# Mutating an antibody against a ubiquitin-like domain

The target is a ubiquitin-like domain-containing protein from Paenibacillaceae.

Target sequence: MIFLYVYEQGNPPALCLPVNPEDKWAEFKQVIGGLYKLNADEAKMTYFDEPFTPQDDRTLAELGIKHKGLLKIVG

Starting antibody Fv, with heavy and light chains each numbered sequentially: VH: QVQLVQSGAEVKKPGSSVKVSCKASGYTKNSKSSNWVRQAPGQGLEWMGRINTGSGSIDYNGKFKGRVTITADKSTSTAYMELSSLRSEDTAVYYCARNYRLLYLIGYWGQGTLVTVSS VL: DIVMTQTPLSLPVTPGEPASISCRSSKSHEDDIGGNNLYWYLQKPGQSPQLLIYQGYLLASGVPDRFSGSGSGTDFTLKISRVEAEDVGVYYCAQITVDSSTFGGGTKVEIK

The two are predicted to dock like this:
């Protein structure tokens, strides 16, 4: 497993989530949607402050998410 | 919801082995970990190890080095823990546990399996 | 390795009173990120443990809001605003790292 920091801008604190890098974005985005009570398909995100445009059929690892990565929800 | 059903209680002799099973049902297809935790009578919880059913990687508590084998059969949604060279100190309730909401943590617990090693 | 230290070991309470349980984790292992990766479990008499709180403060499904978690870094607290008879049992904190998991020694909450 890896740890992924998730932060919603304007809604601290950040969460340090224990995640499986082999999980697909289609499944994992629902975890984010549930935790932050948002529509994960419409949320704008950055990864280490760069635009993050994930595909549902890609794993977290294939999307370049790494241990201690920072995923921000910006809108 | 996730439901974990473990094999029944066992009575074993010192020096033998025990293999406890844990079958998952419900939303367990998304559960990518299987943890094993034991509890000796009147004692606290002791983590034994876990398997990542996706990668097949296993982490063991070094206290049990060489005596614990954790496996999983993805086709039956069943995880197994085998403890060898049993001693009277291994008398405990053995729990399996799985992810909570796809988070890689100890979330949903089985009913426990009492293993008694005769002294 | 992480060492989880719980206080108190035993906590007799009167129903309707608040309860507070402390958990301190060590950060001596470099590949351990501690922090808000703290978890609370309740084991009621004769039952399996159940998850109460994850990520230091998030309530698991079905857990009443009289339970709360707080803290950060190495020091964490579980609070019950008003203890009910069904809250008796042994409370455990835990931390999860990339390659292991560690439970605290437990705190027995019982009705006085």

All structures and binding outcomes here are computed predictions, and none has been measured.

## 1. What do light Tyr39Phe and Thr97Leu do?

Light Tyr39 grazes target Pro18, and light Thr97 brushes target Met1 and Phe3. The pair is predicted to destabilize the complex, so the starting antibody remains the working design. Neither replacement gains a contact, and light Ile96 stops packing against target Met1, which may explain the cost.

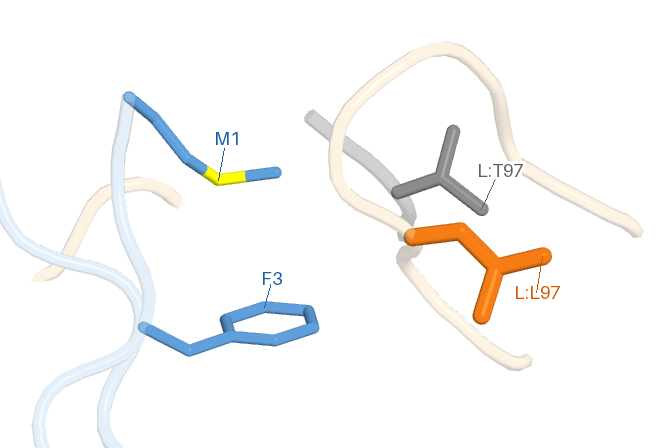
Light Thr97Leu beside target Met1 and Phe3, with the old side chain gray, the new one orange and target residues blue. Dashes in these pictures mark polar contacts in a single prediction; a bond that most other predictions lack is treated as absent in the text.

## 2. How do heavy Asn52Arg with light Asn37Ile and Tyr57Trp fare?

Light Asn37 rests against target Phe3. Heavy Asn52 skims target Asn20 and Glu22, and light Tyr57 skims target Pro13 and Leu15. Strong destabilization is predicted. No reliable bound arrangement emerges, so contacts cannot explain why.

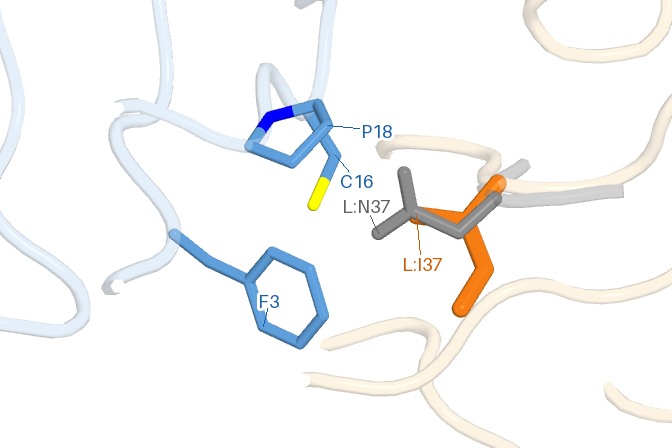
Light Asn37Ile with target Phe3, Cys16 and Pro18.

## 3. What about heavy Leu102Lys and light Gln55Met?

Heavy Leu102 lies against the target helix at Glu27 and Val31. Light Gln55 touches target Leu17 and hydrogen-bonds to the Cys16 backbone. These mutations are predicted to destabilize the complex. The lysine keeps only Val31, while the methionine packs along target Cys16 to Pro18 but loses the hydrogen bond. The extra packing apparently cannot repay those losses.

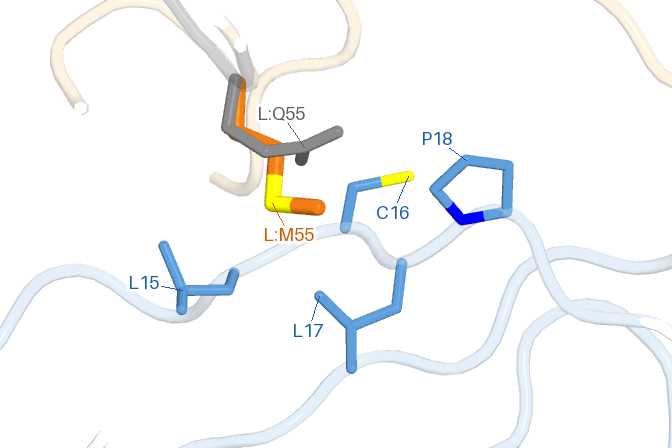
Light Gln55Met along target Leu15 to Pro18.

## 4. What happens with heavy Gly54Asp and light Gly34Asp?

Heavy Gly54 just reaches target Glu22, and light Gly34 has no lasting contact. The aspartates are predicted to stabilize the complex, and both enter the working design.

Heavy Asp54 hydrogen-bonds to target Asn20, despite the like charge of target Asp23 nearby, and light Asp34 grazes target Pro13 and Ala14. Elsewhere, heavy Lys29 gains a salt bridge to target Glu27, and light Asp31 a hydrogen bond to target His67. These polar links probably share the credit.

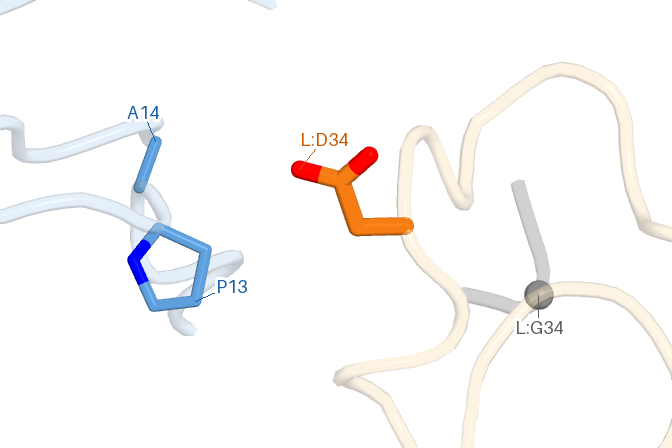
Light Gly34Asp near target Pro13 and Ala14, with the old binder overlaid on the new pose.

## 5. Where do heavy Asp54Glu and Leu102Thr with light Asp31Phe lead?

Heavy Asp54 bonds to target Asn20, and heavy Leu102 covers target Glu27, Phe28 and Val31. Light Asp31 contacts target Phe3, Tyr5 and His67 and pairs with Lys68. The predicted complex is much less stable. The glutamate loses the hydrogen bond, the threonine scarcely reaches the helix, and the phenylalanine trades polar links for packing on target Phe3 and Cys16. Each could contribute.

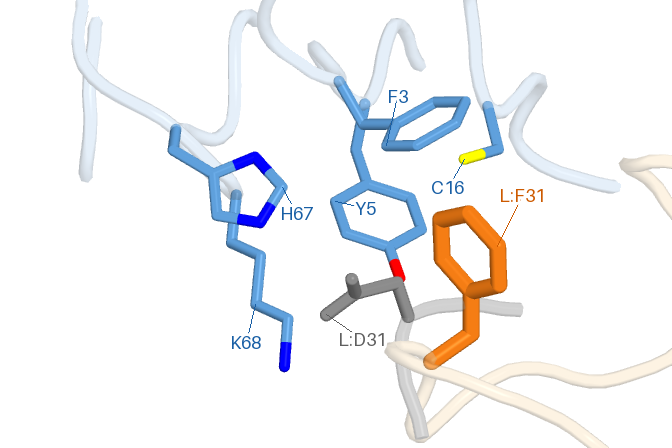
Light Asp31Phe among target Phe3, Tyr5, Cys16, His67 and Lys68.

## 6. What comes of heavy Arg101Asn with light Asn36Gln and Val98Glu?

Heavy Arg101 has no steady target partner. Light Asn36 bonds to the backbone of target Ala14, and light Val98 leans on target Phe3. This step is predicted to stabilize the complex, and all three mutations carry forward.

Light Gln36 packs against target Pro13 and pairs backbone to backbone with Ala14 and Cys16. Light Glu98 meets target His67, while heavy Asn101 stays out of contact. The backbone pairing may help, though no mutation is tested alone.

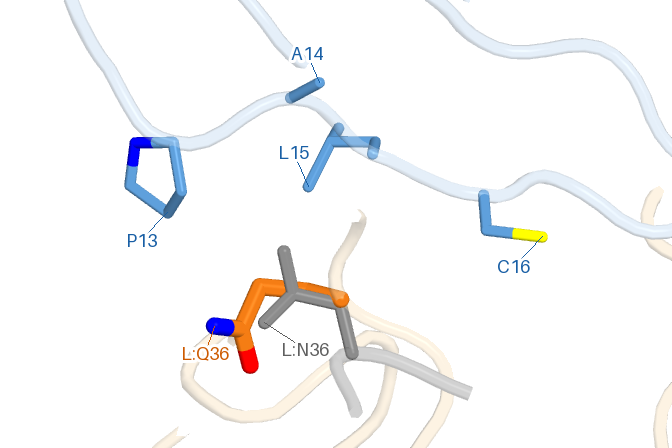
Light Asn36Gln alongside target Pro13 to Cys16.

## 7. Do heavy Ser57Asn and light Ile33Leu matter?

Heavy Ser57 makes no lasting contact, and light Ile33 sits against target Tyr5. Together the mutations are predicted to destabilize the complex. The leucine keeps Tyr5, but light Gln36 loses its backbone pairing, perhaps outweighing packing gained elsewhere.

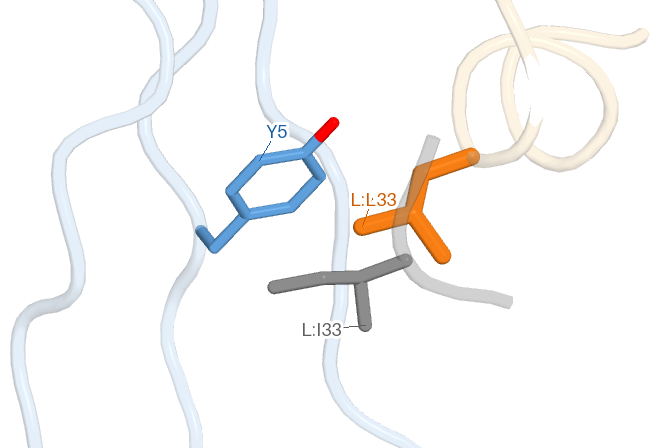
Light Ile33Leu at target Tyr5, with the old binder overlaid on the new pose.

## 8. What follows from heavy Arg50Pro and Asn52Ser with light Ile96Phe?

The old contacts are faint: heavy Arg50 with target Met1, heavy Asn52 with target Asn20, and light Ile96 with target Met1 and Phe3. A large loss of stability is predicted, with no dependable pose to inspect. Proline might distort the backbone, or phenylalanine might crowd the interface.

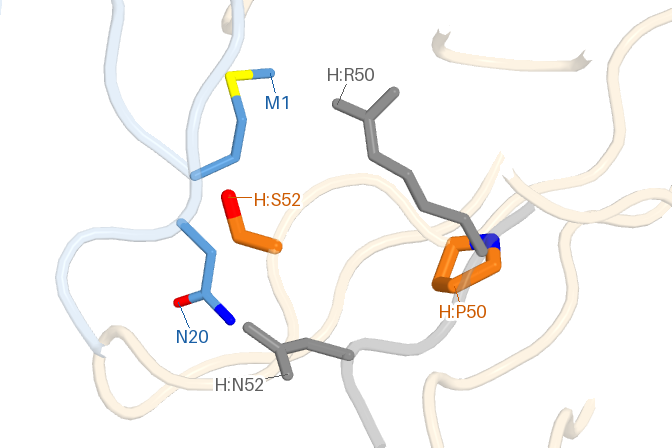
Heavy Asn52Ser and Arg50Pro near target Met1 and Asn20, overlaid on the earlier design's pose.

## 9. How do light Ile96Leu and Ser101Leu play out?

Light Ile96 only brushes target Met1 and Phe3, and light Ser101 has no steady contact. The two leucines are predicted to stabilize the complex and join the working design.

Light Leu96 packs against target Met1 and Pro18, suggesting that a side chain branching farther from the backbone fits better here. Light Leu101 stays off the target but could act indirectly. Heavy Lys29 regains a salt bridge lost in step 6, and heavy Leu102 and Leu103 extend their packing, although light Gln36 loses its backbone-to-backbone pairing.

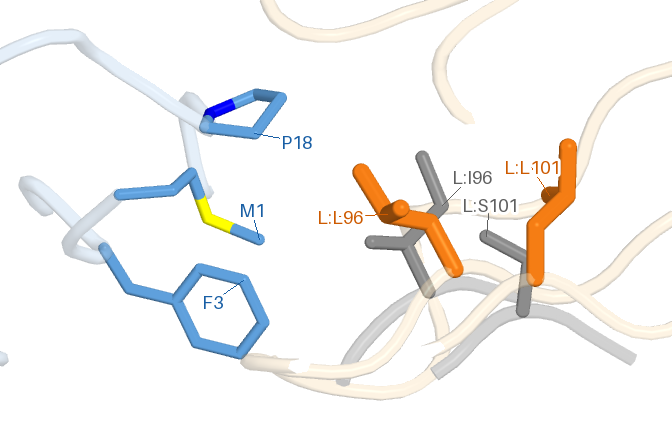
Light Ile96Leu and Ser101Leu with target Met1, Phe3 and Pro18.

## 10. What about heavy Lys29Pro and Ser33Val with light Ile33Leu?

Heavy Lys29 pairs with target Glu27, heavy Ser33 has no regular partner, and light Ile33 covers target Tyr5, Ala14 and Cys16. Predicted stability is essentially unchanged, and the working design stays. The leucine keeps all three contacts, while neither new heavy residue engages the target. The salt bridge may be dispensable, or its loss offset.

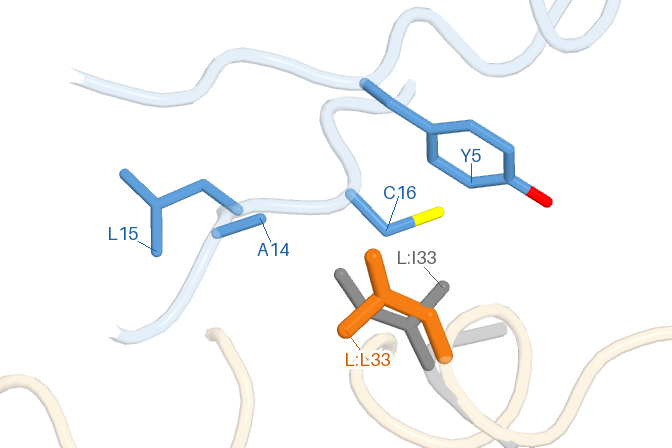
Light Ile33Leu beside target Tyr5 and Ala14 to Cys16.

## 11. What do heavy Asp54Tyr with light Asp34Gly and Gln36Asn change?

Heavy Asp54 bonds to target Asn20. Light Asp34 now touches target Phe3, bonds to Tyr5 and pairs with Lys68, while light Gln36 bonds to the target backbone at Ala14 and Cys16. The step is predicted to destabilize the complex sharply. All those bonds disappear, plausibly because both carboxylates are gone and asparagine has a shorter reach.

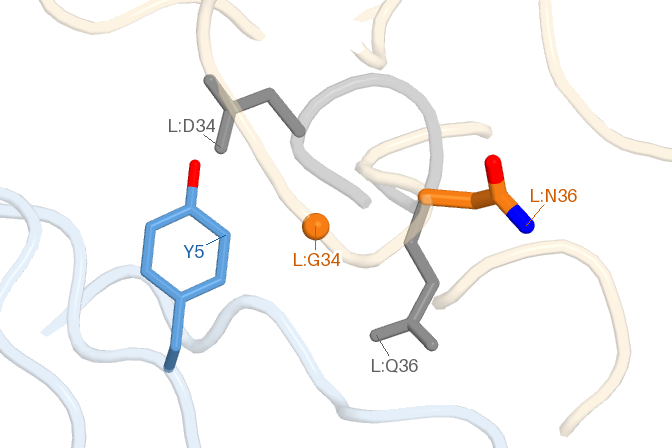
Light Asp34Gly and Gln36Asn near target Tyr5, with the old binder overlaid on the new pose.

## 12. How do heavy Lys29Arg, Lys32Asn and Leu102Lys fare?

Heavy Lys29 and Lys32 form salt bridges with target Glu27 and Asp23, respectively. Heavy Leu102 packs against both acids, plus target Phe28 and Val31. Predicted stability falls steeply. Heavy Lys102 pairs with Asp23, but both original bridges vanish, as does the backbone bond from heavy Tyr104 to target Pro18. One new charge pair seems poor compensation.

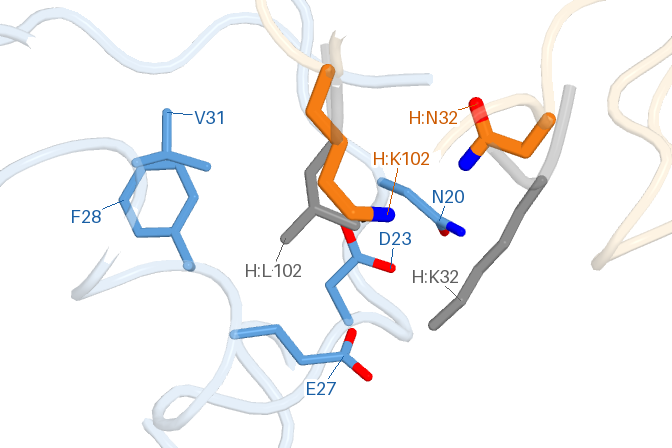
Heavy Leu102Lys and Lys32Asn with target Asn20, Asp23, Glu27, Phe28 and Val31.

## 13. What results from heavy Arg50Thr with light Ile33Lys and Leu96Pro?

Heavy Arg50 grazes target Met1. Light Ile33 covers target Tyr5, Ala14 and Cys16, and light Leu96 covers target Met1 and Pro18. The trio is predicted to destabilize the complex greatly. The threonine loses contact, the lysine keeps only Tyr5 and the proline only Met1, so reduced nonpolar packing is a likely cause.

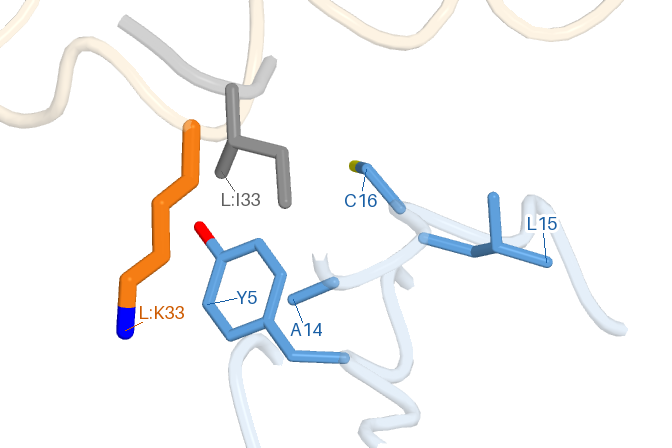
Light Ile33Lys beside target Tyr5 and Ala14 to Cys16.

## 14. What is the effect of heavy Lys29Pro and Asn30Leu?

Heavy Lys29 pairs with target Glu27, which heavy Asn30 just reaches. The modelled complex is far less stable. The salt bridge goes, and the leucine settles against Glu27. Since step 10 tolerates this proline in different company, placing a greasy side chain against the acid may be the problem.

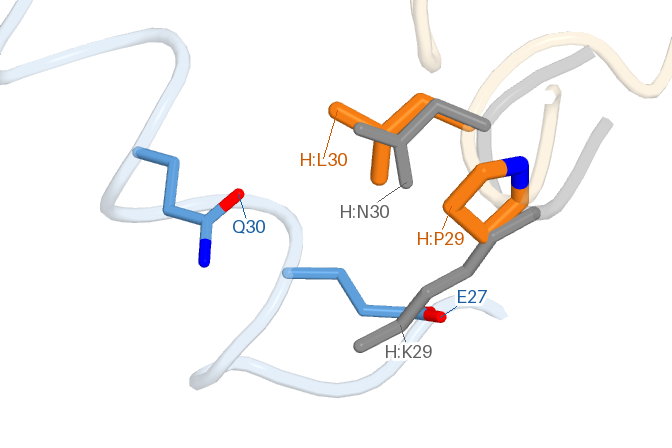
Heavy Lys29Pro and Asn30Leu near target Glu27 and Gln30.

## 15. Where do heavy Asp54Glu, Leu102Ser and Tyr104Phe lead?

Heavy Asp54 bonds to target Asn20, and heavy Leu102 covers the helix. Heavy Tyr104 spans target Met1 and Pro18 to Asn20. Marked destabilization is predicted. The phenylalanine preserves most contacts, but the glutamate disengages, and the serine sheds most of leucine's packing while bonding to target Asp23. Those two look the likelier causes, echoing step 5.

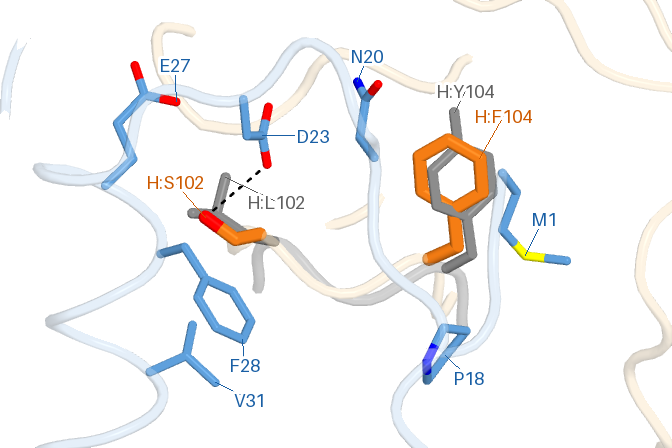
Heavy Leu102Ser and Tyr104Phe with target residues including Met1, Pro18, Asp23 and Phe28.

## 16. What do heavy Leu103Ile and light Leu96Thr do?

Heavy Leu103 nestles among target Leu17, Pro18 and Val31, and light Leu96 meets target Met1 and Pro18. The pair is predicted to destabilize the complex severely. The isoleucine retains only Leu17, suggesting that shape matters here. The threonine keeps both partners but offers less nonpolar surface.

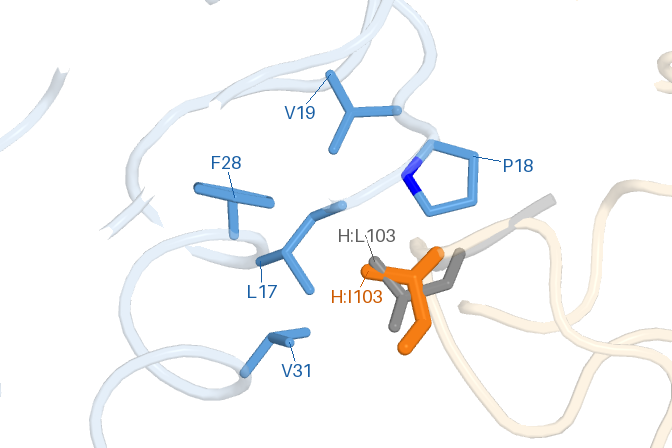
Heavy Leu103Ile among target Leu17, Pro18, Val19, Phe28 and Val31.

## 17. What happens with heavy Leu102Asp and Leu103Ile?

These leucines jointly cover target Leu17, Pro18, Asp23 and the helix face. Predicted stability drops far below the working design's, and no trustworthy pose emerges. Repulsion between the new aspartate and target Asp23 and Glu27 is plausible, and the isoleucine may add a poor fit.

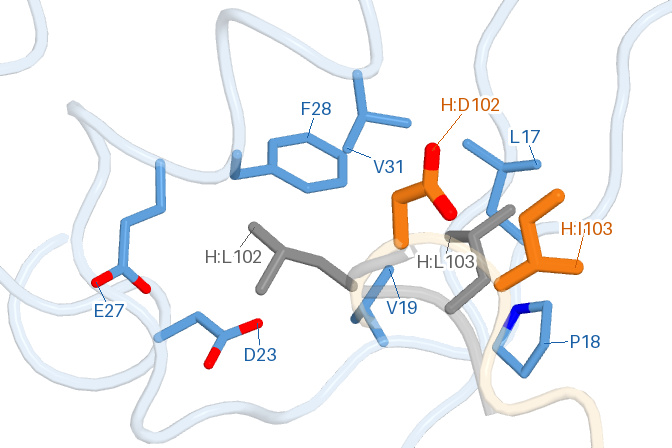
Heavy Leu102Asp and Leu103Ile with target residues including Leu17, Asp23, Glu27 and Val31.

## What does this target want from a binder?

The best design comes from step 9 and is predicted to form a far more stable complex than the starting antibody. It carries heavy Gly54Asp and Arg101Asn with light Gly34Asp, Asn36Gln, Ile96Leu, Val98Glu and Ser101Leu.

Final sequence: VH: QVQLVQSGAEVKKPGSSVKVSCKASGYTKNSKSSNWVRQAPGQGLEWMGRINTDSGSIDYNGKFKGRVTITADKSTSTAYMELSSLRSEDTAVYYCARNYNLLYLIGYWGQGTLVTVSS VL: DIVMTQTPLSLPVTPGEPASISCRSSKSHEDDIDGQNLYWYLQKPGQSPQLLIYQGYLLASGVPDRFSGSGSGTDFTLKISRVEAEDVGVYYCAQLTEDSLTFGGGTKVEIK

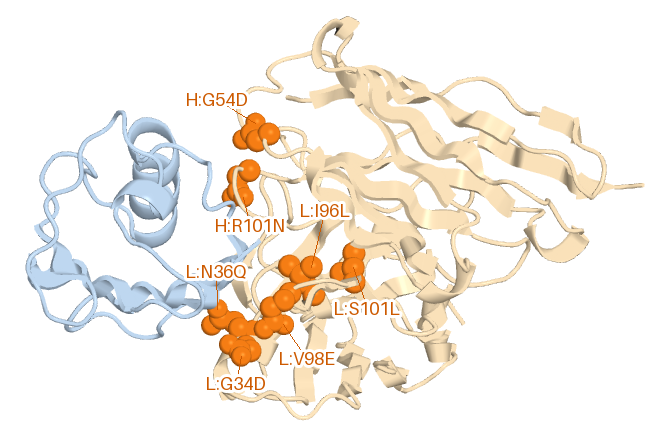
The final complex, with the target pale blue, the binder pale orange and mutated side chains as orange spheres.

The predictions favor a nonpolar center. Leucines at heavy 102 and 103 cover the target's helix and strand, while heavy Tyr104 and light Leu96 pack against target Met1 and Pro18. Light 33 suits an aliphatic side chain beside target Tyr5.

Around that center, they favor matched polar groups. Heavy Lys32 and, less certainly, Lys29 pair with target Asp23 and Glu27, and heavy Asp54 bonds to target Asn20. Acids at light 30, 31, 34 and 98 face target His67 and Lys68, and glutamines at light 36 and 55 bond to exposed target backbone.

The predictions disfavor charged or small polar residues at heavy 102, isoleucine at heavy 103, larger residues at heavy 54, and removal of the light chain acids near target Lys68. Because every step combines mutations, these preferences at single positions remain inferences.